# Side-chain changes in a minibinder against Pseudomonas DNA polymerase V

A tryptophan on a strand near the C-terminus is the landmark of this site on Pseudomonas DNA polymerase V, a surface of strands and loops that mixes hydrophobic and charged side chains. All structures and binding outcomes here are computed, not measured.

Target sequence: MNIRAPHVWLVEVEGDSMRDVGIFHGTRLVVDRSITPCSGHIVLAYVDNQPLVKRLAKSPTGWLLESENPAYRTIRPEEYGAIEVFGVVTWDLTQHAQ

Starting binder, 89 residues: LRFYPGLEYKKIKKILKEKYGVKIKSEPDYTQKKNGIVASLYYFTYKGKKYELVKISPEGEDDENSNGLLIRVEYDPDDEIIKELEKSQ

Computed backbone of the complex, before any changes:
Amino acid sequence: MNIRAPHVWLVEVEGDSMRDVGIFHGTRLVVDRSITPCSGHIVLAYVDNQPLVKRLAKSPTGWLLESENPAYRTIRPEEYGAIEVFGVVTWDLTQHAQ
Amino acid sequence: LRFYPGLEYKKIKKILKEKYGVKIKSEPDYTQKKNGIVASLYYFTYKGKKYELVKISPEGEDDENSNGLLIRVEYDPDDEIIKELEKSQ
């Protein structure tokens, strides 16, 4: 992980699509835009212009977009037109609400 | 989603001190360690506004090898300090 690069961003999550991996509303993600996305990575991506946080999985027809939240199904390559990965999630920071 | 740009930690400290008169204490308020990376959290207030400075570095590294992320605790996209850091990125 290259945490010194100027491509490192902090992104606060809104919603609960990733709650089963401990990513809740208000969770802060460290996102590195210099890392080439690979299968198994959690990414922040724009899918048909909608931002989302999903785990990438490879399939013969493209990226599967997996959620650890059982309320959200895996999105298959046939279900979207375009994907643009903003960056790879390398670290999550626990928000300490007081 | 809320986006906060990263900068070198030492640069953020310099800007805070020189432009805003804010000196970050030596001991973090909270430390989180995972996978050989240390995140140290420092809280401060400026003109009644609350901020959280996060230092992220490999374990054992000093400030020169650390990234910093500044968060306005109550989100304000027009915050003067956050906008200043965006210009320095």

Each variant is made from, and compared with, the reference: the best design so far.

## 1. Phe3 to Pro

Binder Phe3 lies in the first strand; its contacts are unknown because the starting design cannot be placed reliably on the target. With proline, predicted binding is reduced. The placement stays uncertain, though proline, lacking a backbone NH, may disturb the strand.

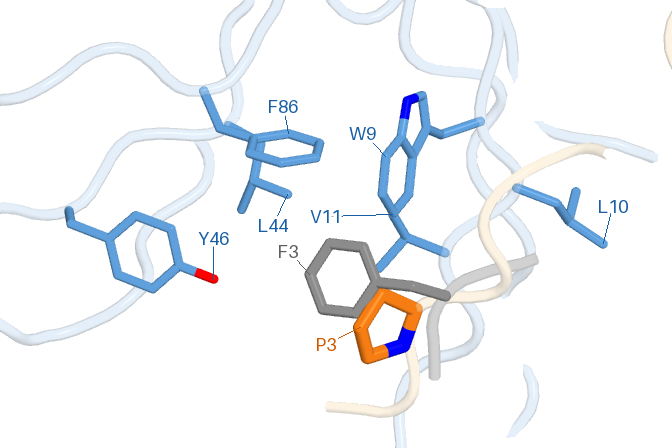
Phe3 to Pro, with the old side chain gray, the new one orange, and target residues including Trp9, Val11, Leu44 and Phe86 blue. Here and below, any dashes link polar atoms that lie close in one sampled model; the text counts only contacts that most of the models share.

## 2. Gly6 to Ile and Gln32 to Leu

Binder Gly6 sits in a loop and Gln32 in the second strand, neither with assignable contacts. The variant ranks worse. No trustworthy pose emerges to explain this, and the two changes cannot be separated.

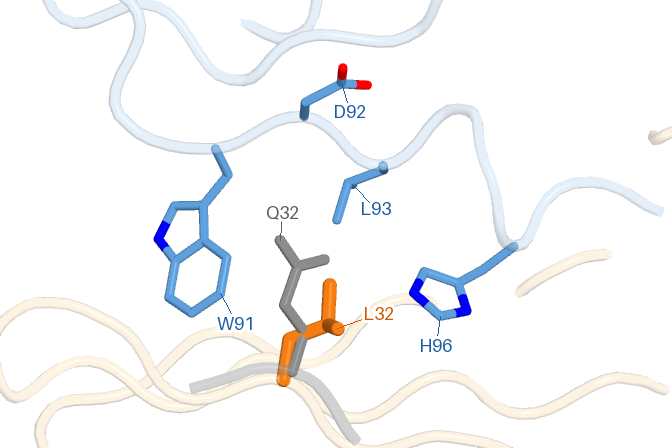
Gln32 to Leu near target Trp91 and His96, with the old binder laid onto the new pose.

## 3. Tyr43 to His

Binder Tyr43, in the third strand, also has no known partners. Histidine leaves predicted binding unchanged. The docking remains unresolved, so this says little about either ring, and the starting design is still the reference.

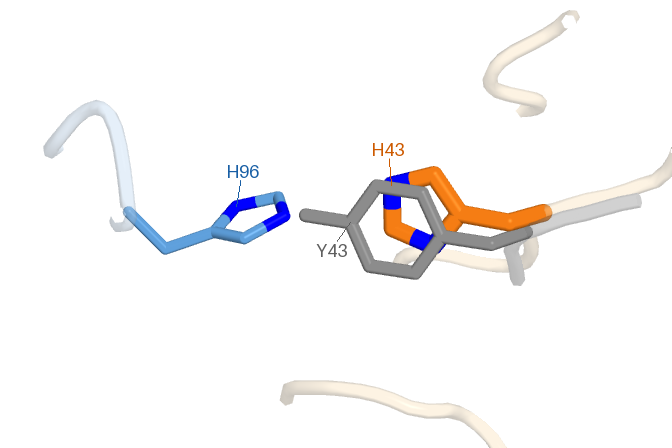
Tyr43 to His beside target His96.

## 4. Ile71 to Arg

Binder Ile71 is a fifth-strand hydrophobic residue whose contacts are undefined. With arginine, predicted binding is greatly improved, and this variant becomes the reference. The binder now has a credible pose, in which Arg71 lies against target Leu10 and Arg28 and forms a salt bridge with target Glu12. Its long stem and charged tip probably suit this mixed patch well enough to outweigh the nearby positive charge of target Arg28.

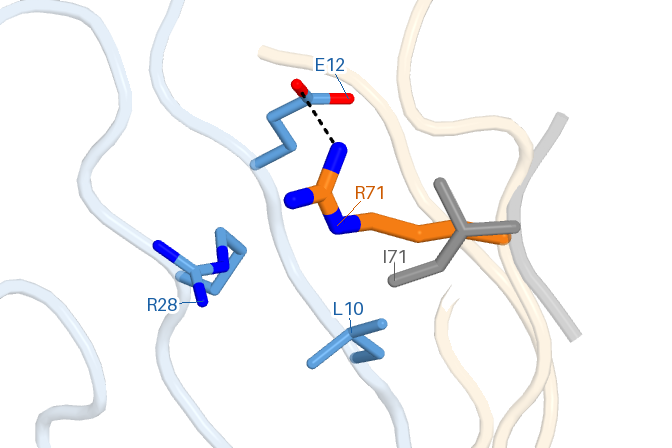
Ile71 to Arg among target Leu10, Glu12 and Arg28.

## 5. Arg2 to Phe and Lys34 to Asn

Binder Arg2 forms salt bridges with target Glu12 and Glu14 and pairs with the Glu12 backbone. Binder Lys34 touches target Trp91 and hydrogen-bonds to the backbone of target Thr90. The variant ranks about level. Packing and backbone pairing survive, while the salt bridges and the Thr90 bond go. Either those are dispensable, or new contacts, such as binder Leu1 with target Met18, compensate.

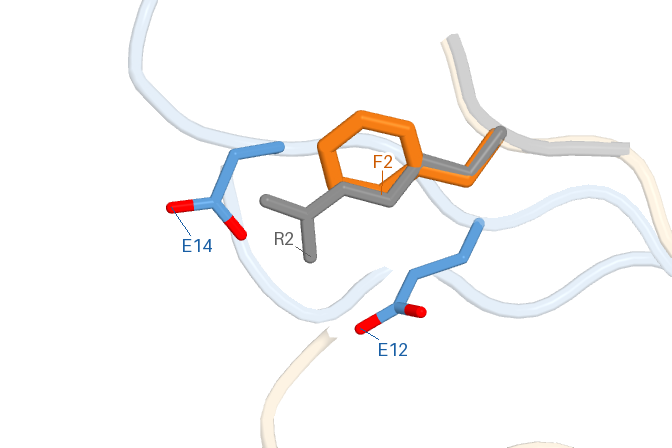
Arg2 to Phe beside target Glu12 and Glu14.

## 6. Leu1 to Lys

Binder Leu1 nestles among target Val11, Val13, Leu44 and Pro51. With lysine, the modelled interface deteriorates sharply. Of those partners only Pro51 remains, probably because a charged amine is costly to bury in a hydrophobic patch.

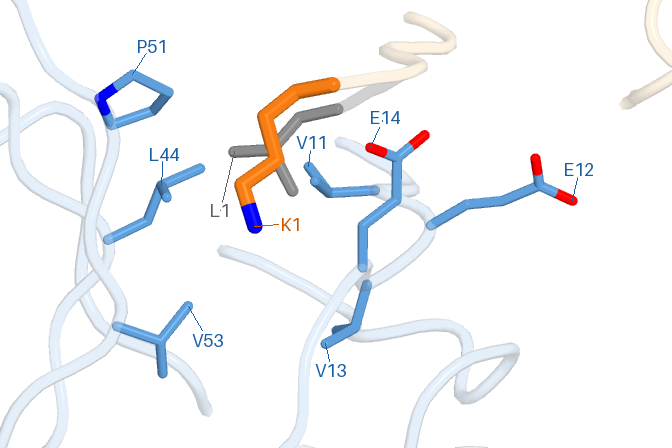
Leu1 to Lys near target Val11, Val13, Leu44 and Pro51.

## 7. Arg2 to Ile and Asn67 to Thr

Binder Arg2 pairs with target Glu12 and Glu14, while binder Asn67, in the fifth strand, touches target Val8. The result is a better predicted binder, and both changes are carried forward. Ile2 keeps the backbone bond and packing without the salt bridges, and Thr67 reaches target Ala5 as well as Val8. Both new residues are beta-branched and may favor their strands, but neither can be credited alone.

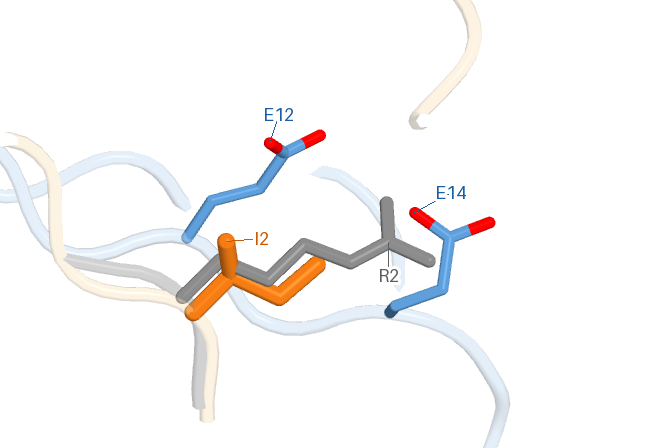
Arg2 to Ile beside target Glu12 and Glu14.

## 8. Ile37 to Glu

Binder Ile37, in the third strand, rests on target Trp91. The modelled interface improves with glutamate, giving a new reference. Glu37 still touches the tryptophan and adds a salt bridge to target Arg4, while binder Ser66 and Thr67 gain hydrogen bonds to target Asn2. Closer engagement of the target's N-terminal loop plausibly accounts for the gain.

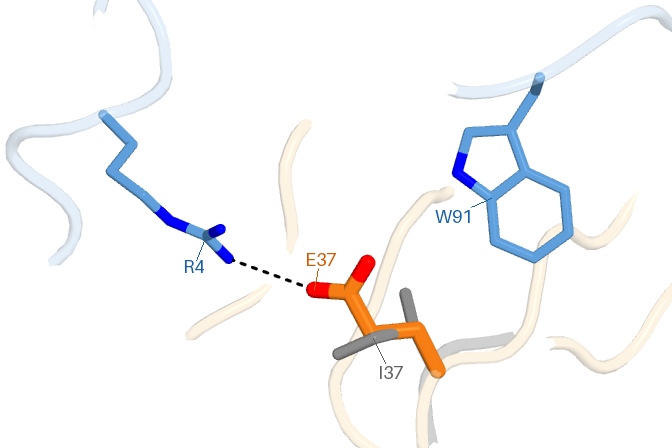
Ile37 to Glu with target Arg4 and Trp91.

## 9. Ile2 to Asn and Glu8 to Ser

Binder Ile2 lies against target Glu12 and Glu14; binder Glu8, in a loop, only grazes target Asn2 and Ala5. Predicted binding is unchanged. The new asparagine keeps the backbone pairing and hydrogen-bonds to both target glutamates, while the serine stays peripheral. The backbone may matter more than the side chain at binder position 2.

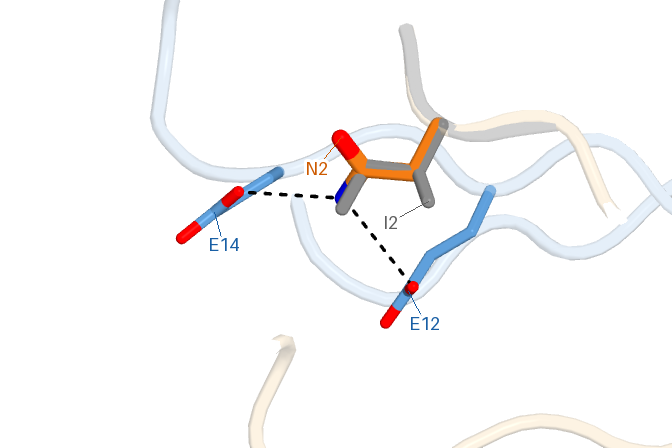
Ile2 to Asn beside target Glu12 and Glu14.

## 10. Leu7 to Phe and Lys34 to Leu

Binder Leu7 brushes target Ala5, and binder Lys34 contacts target Thr90 and Trp91. The ranking holds steady. Phe7 remains marginal, and Leu34 keeps the tryptophan contact without the hydrogen bond to Thr90, which again appears expendable.

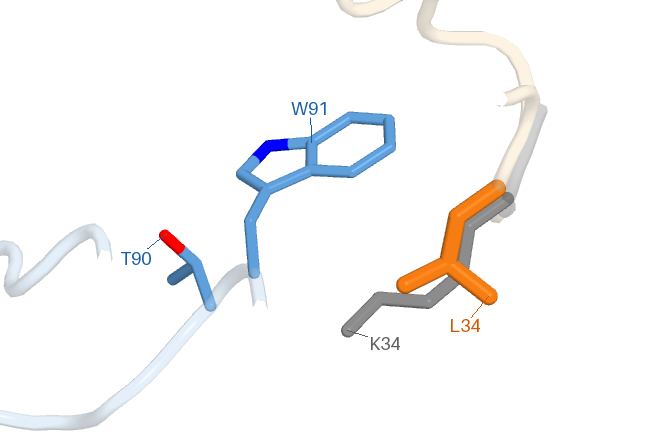
Lys34 to Leu beside target Thr90 and Trp91.

## 11. Glu37 to Met and Arg71 to Leu

Binder Glu37 and Arg71 form salt bridges with target Arg4 and Glu12, respectively. This variant is a far poorer predicted binder. Met37 still touches target Trp91, and Leu71 target Leu10 and Arg28, but both bridges vanish, as does the hydrogen bond from binder Tyr43 to target Arg28. Variant 4 suggests that losing the arginine is a major cause, although the shares are not isolated here.

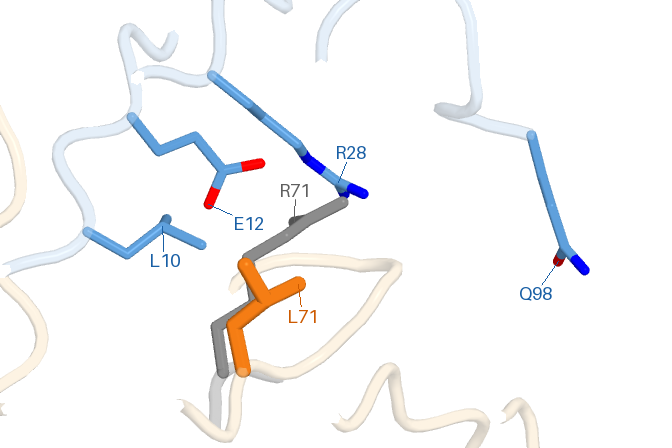
Arg71 to Leu among target Leu10, Glu12, Arg28 and Gln98.

## 12. Glu8 to Gln and Lys33 to Tyr

Binder Glu8 skims target Asn2 and Ala5, and binder Lys33 scarcely reaches target Trp91. The variant ranks much the same. Both replacements stay at the fringe, which probably explains the indifference.

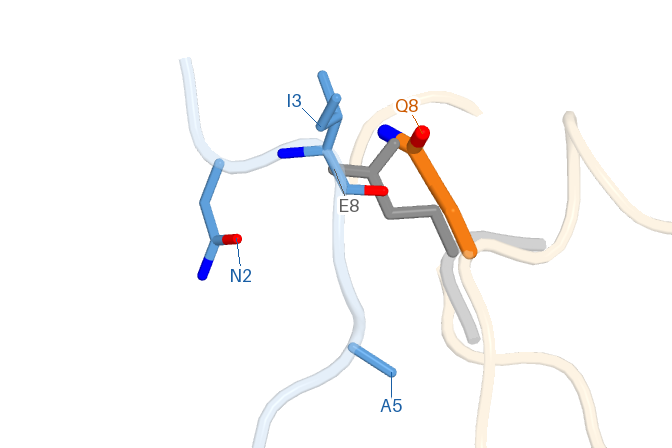
Glu8 to Gln near target Asn2, Ile3 and Ala5.

## 13. Asn65 to Gln

Binder Asn65, in a loop, makes glancing contact with target Met1 and Asn2. Lengthening it leaves predicted binding unchanged. Gln65 gains a backbone hydrogen bond with target Asn2, but binder Glu37 loses its bridge to target Arg4. The effects may cancel, or that bridge may be worth little alone.

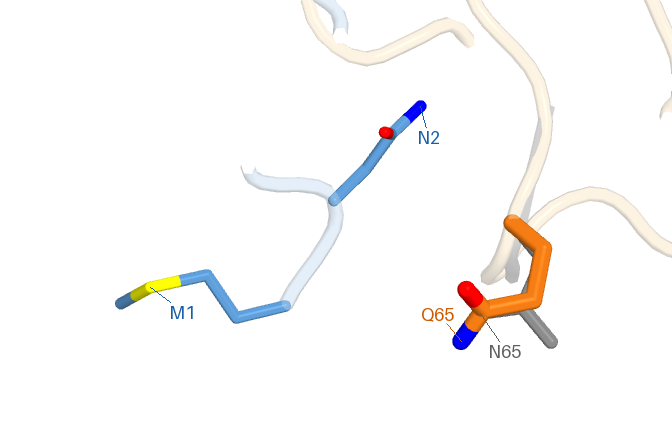
Asn65 to Gln near target Met1 and Asn2.

## 14. Gln32 to Leu

Binder Gln32 sits against target Trp91 and His96 and hydrogen-bonds to the histidine. With leucine, the modelled interface neither improves nor deteriorates. Leu32 touches both rings, suggesting that packing suffices without the hydrogen bond.

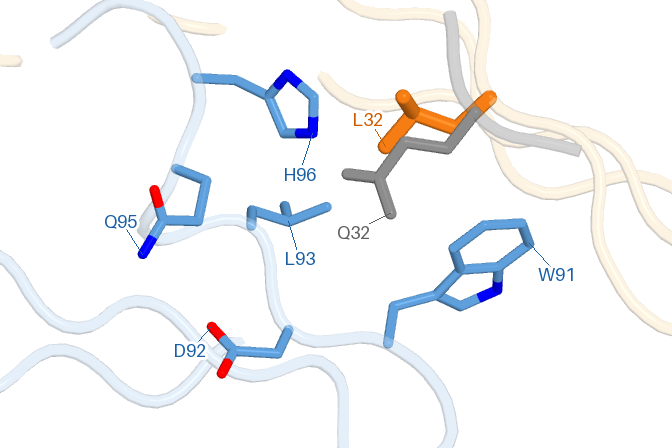
Gln32 to Leu near target Trp91, Leu93 and His96.

## 15. Pro5 to Val and Ser66 to Asn

Binder Pro5 rests on target Trp9, and binder Ser66 makes a backbone hydrogen bond with target Asn2. Predicted binding is reduced. Val5 retains the tryptophan contact, but Asn66 loses the bond, and binder Tyr30 and Gln32 shift from target His96 to nearby residues. Altered backbone preferences at either position could be responsible.

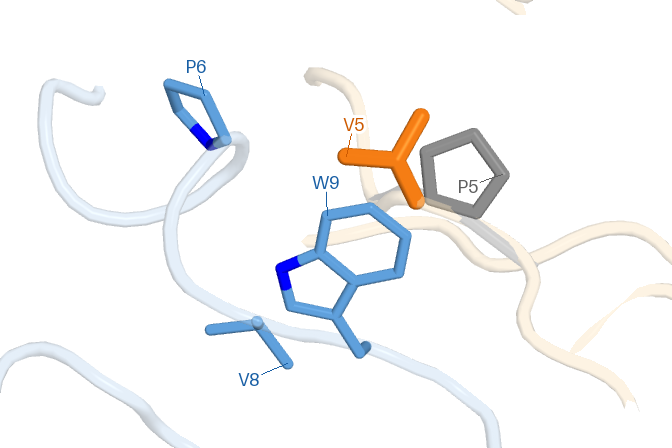
Pro5 to Val near target Pro6, Val8 and Trp9.

## 16. Gly6 to Trp

Binder Gly6 hydrogen-bonds, backbone to backbone, with target Val8. The tryptophan variant ranks worse. Trp6 keeps that bond and lies against target Pro6, His7 and Val8, yet the binder's polar links to target Asn2 and Arg4 disappear. The loop may need glycine's small size or flexibility, which would also fit the result with isoleucine in variant 2.

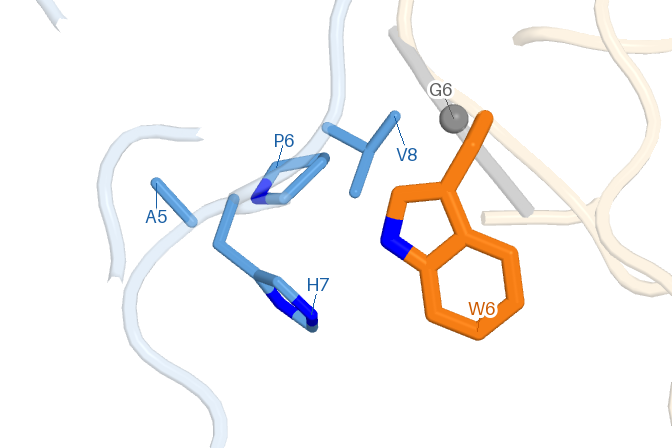
Gly6 to Trp near target Ala5, Pro6, His7 and Val8.

## 17. Ile2 to His

Binder Ile2 touches target Glu12 and Glu14 and pairs with the Glu12 backbone. Histidine gives a comparable predicted binder. It preserves those contacts and adds a hydrogen bond to target Glu14, again suggesting a tolerant position.

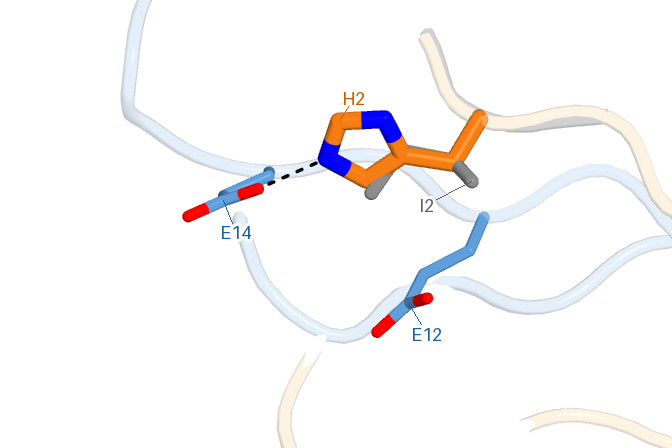
Ile2 to His beside target Glu12 and Glu14.

## What the predictions favor

The best design is variant 8, which carries Arg2 to Ile, Ile37 to Glu, Asn67 to Thr and Ile71 to Arg. It ranks far better than the start and has a confidently modelled interface.

Final binder: LIFYPGLEYKKIKKILKEKYGVKIKSEPDYTQKKNGEVASLYYFTYKGKKYELVKISPEGEDDENSTGLLRRVEYDPDDEIIKELEKSQ

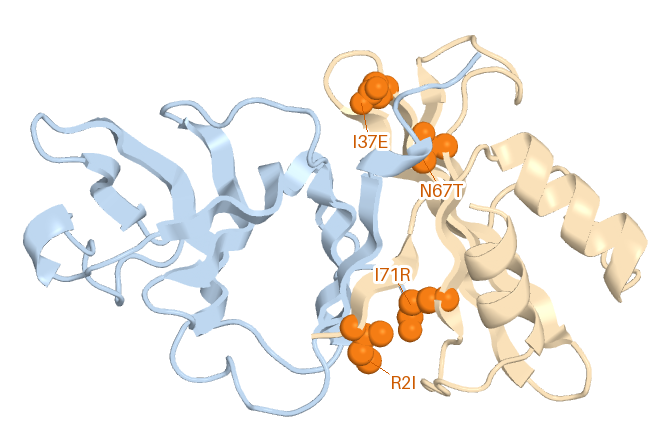
The whole final complex, with the target pale blue, the binder pale orange, and side chains that differ from the start as orange spheres.

The predictions favor a binder that pairs its backbone with the target's strand, through binder positions 2, 4 and 6 against target Glu12, Leu10 and Val8. Alongside, position 1 needs a hydrophobic side chain such as leucine for the patch around target Val11 and Leu44. Binder Phe3 shares that patch, and binder Leu69, never varied, covers target Val8 through Leu10.

The clearest gain comes from arginine at binder position 71, which combines packing on target Leu10 with a salt bridge to target Glu12. Glutamate is favored at binder position 37, between target Trp91 and Arg4. Threonine at binder position 67 may help, though it is only tested alongside another change. Binder positions 2, 32 and 34 accept both polar and hydrophobic side chains, and changes at 7, 8, 33 and 65 bring no gain.

In the binder, the predictions argue against lysine at position 1, purely aliphatic residues at 71, proline at 3, bulk at 6, and the pairing of Val5 with Asn66.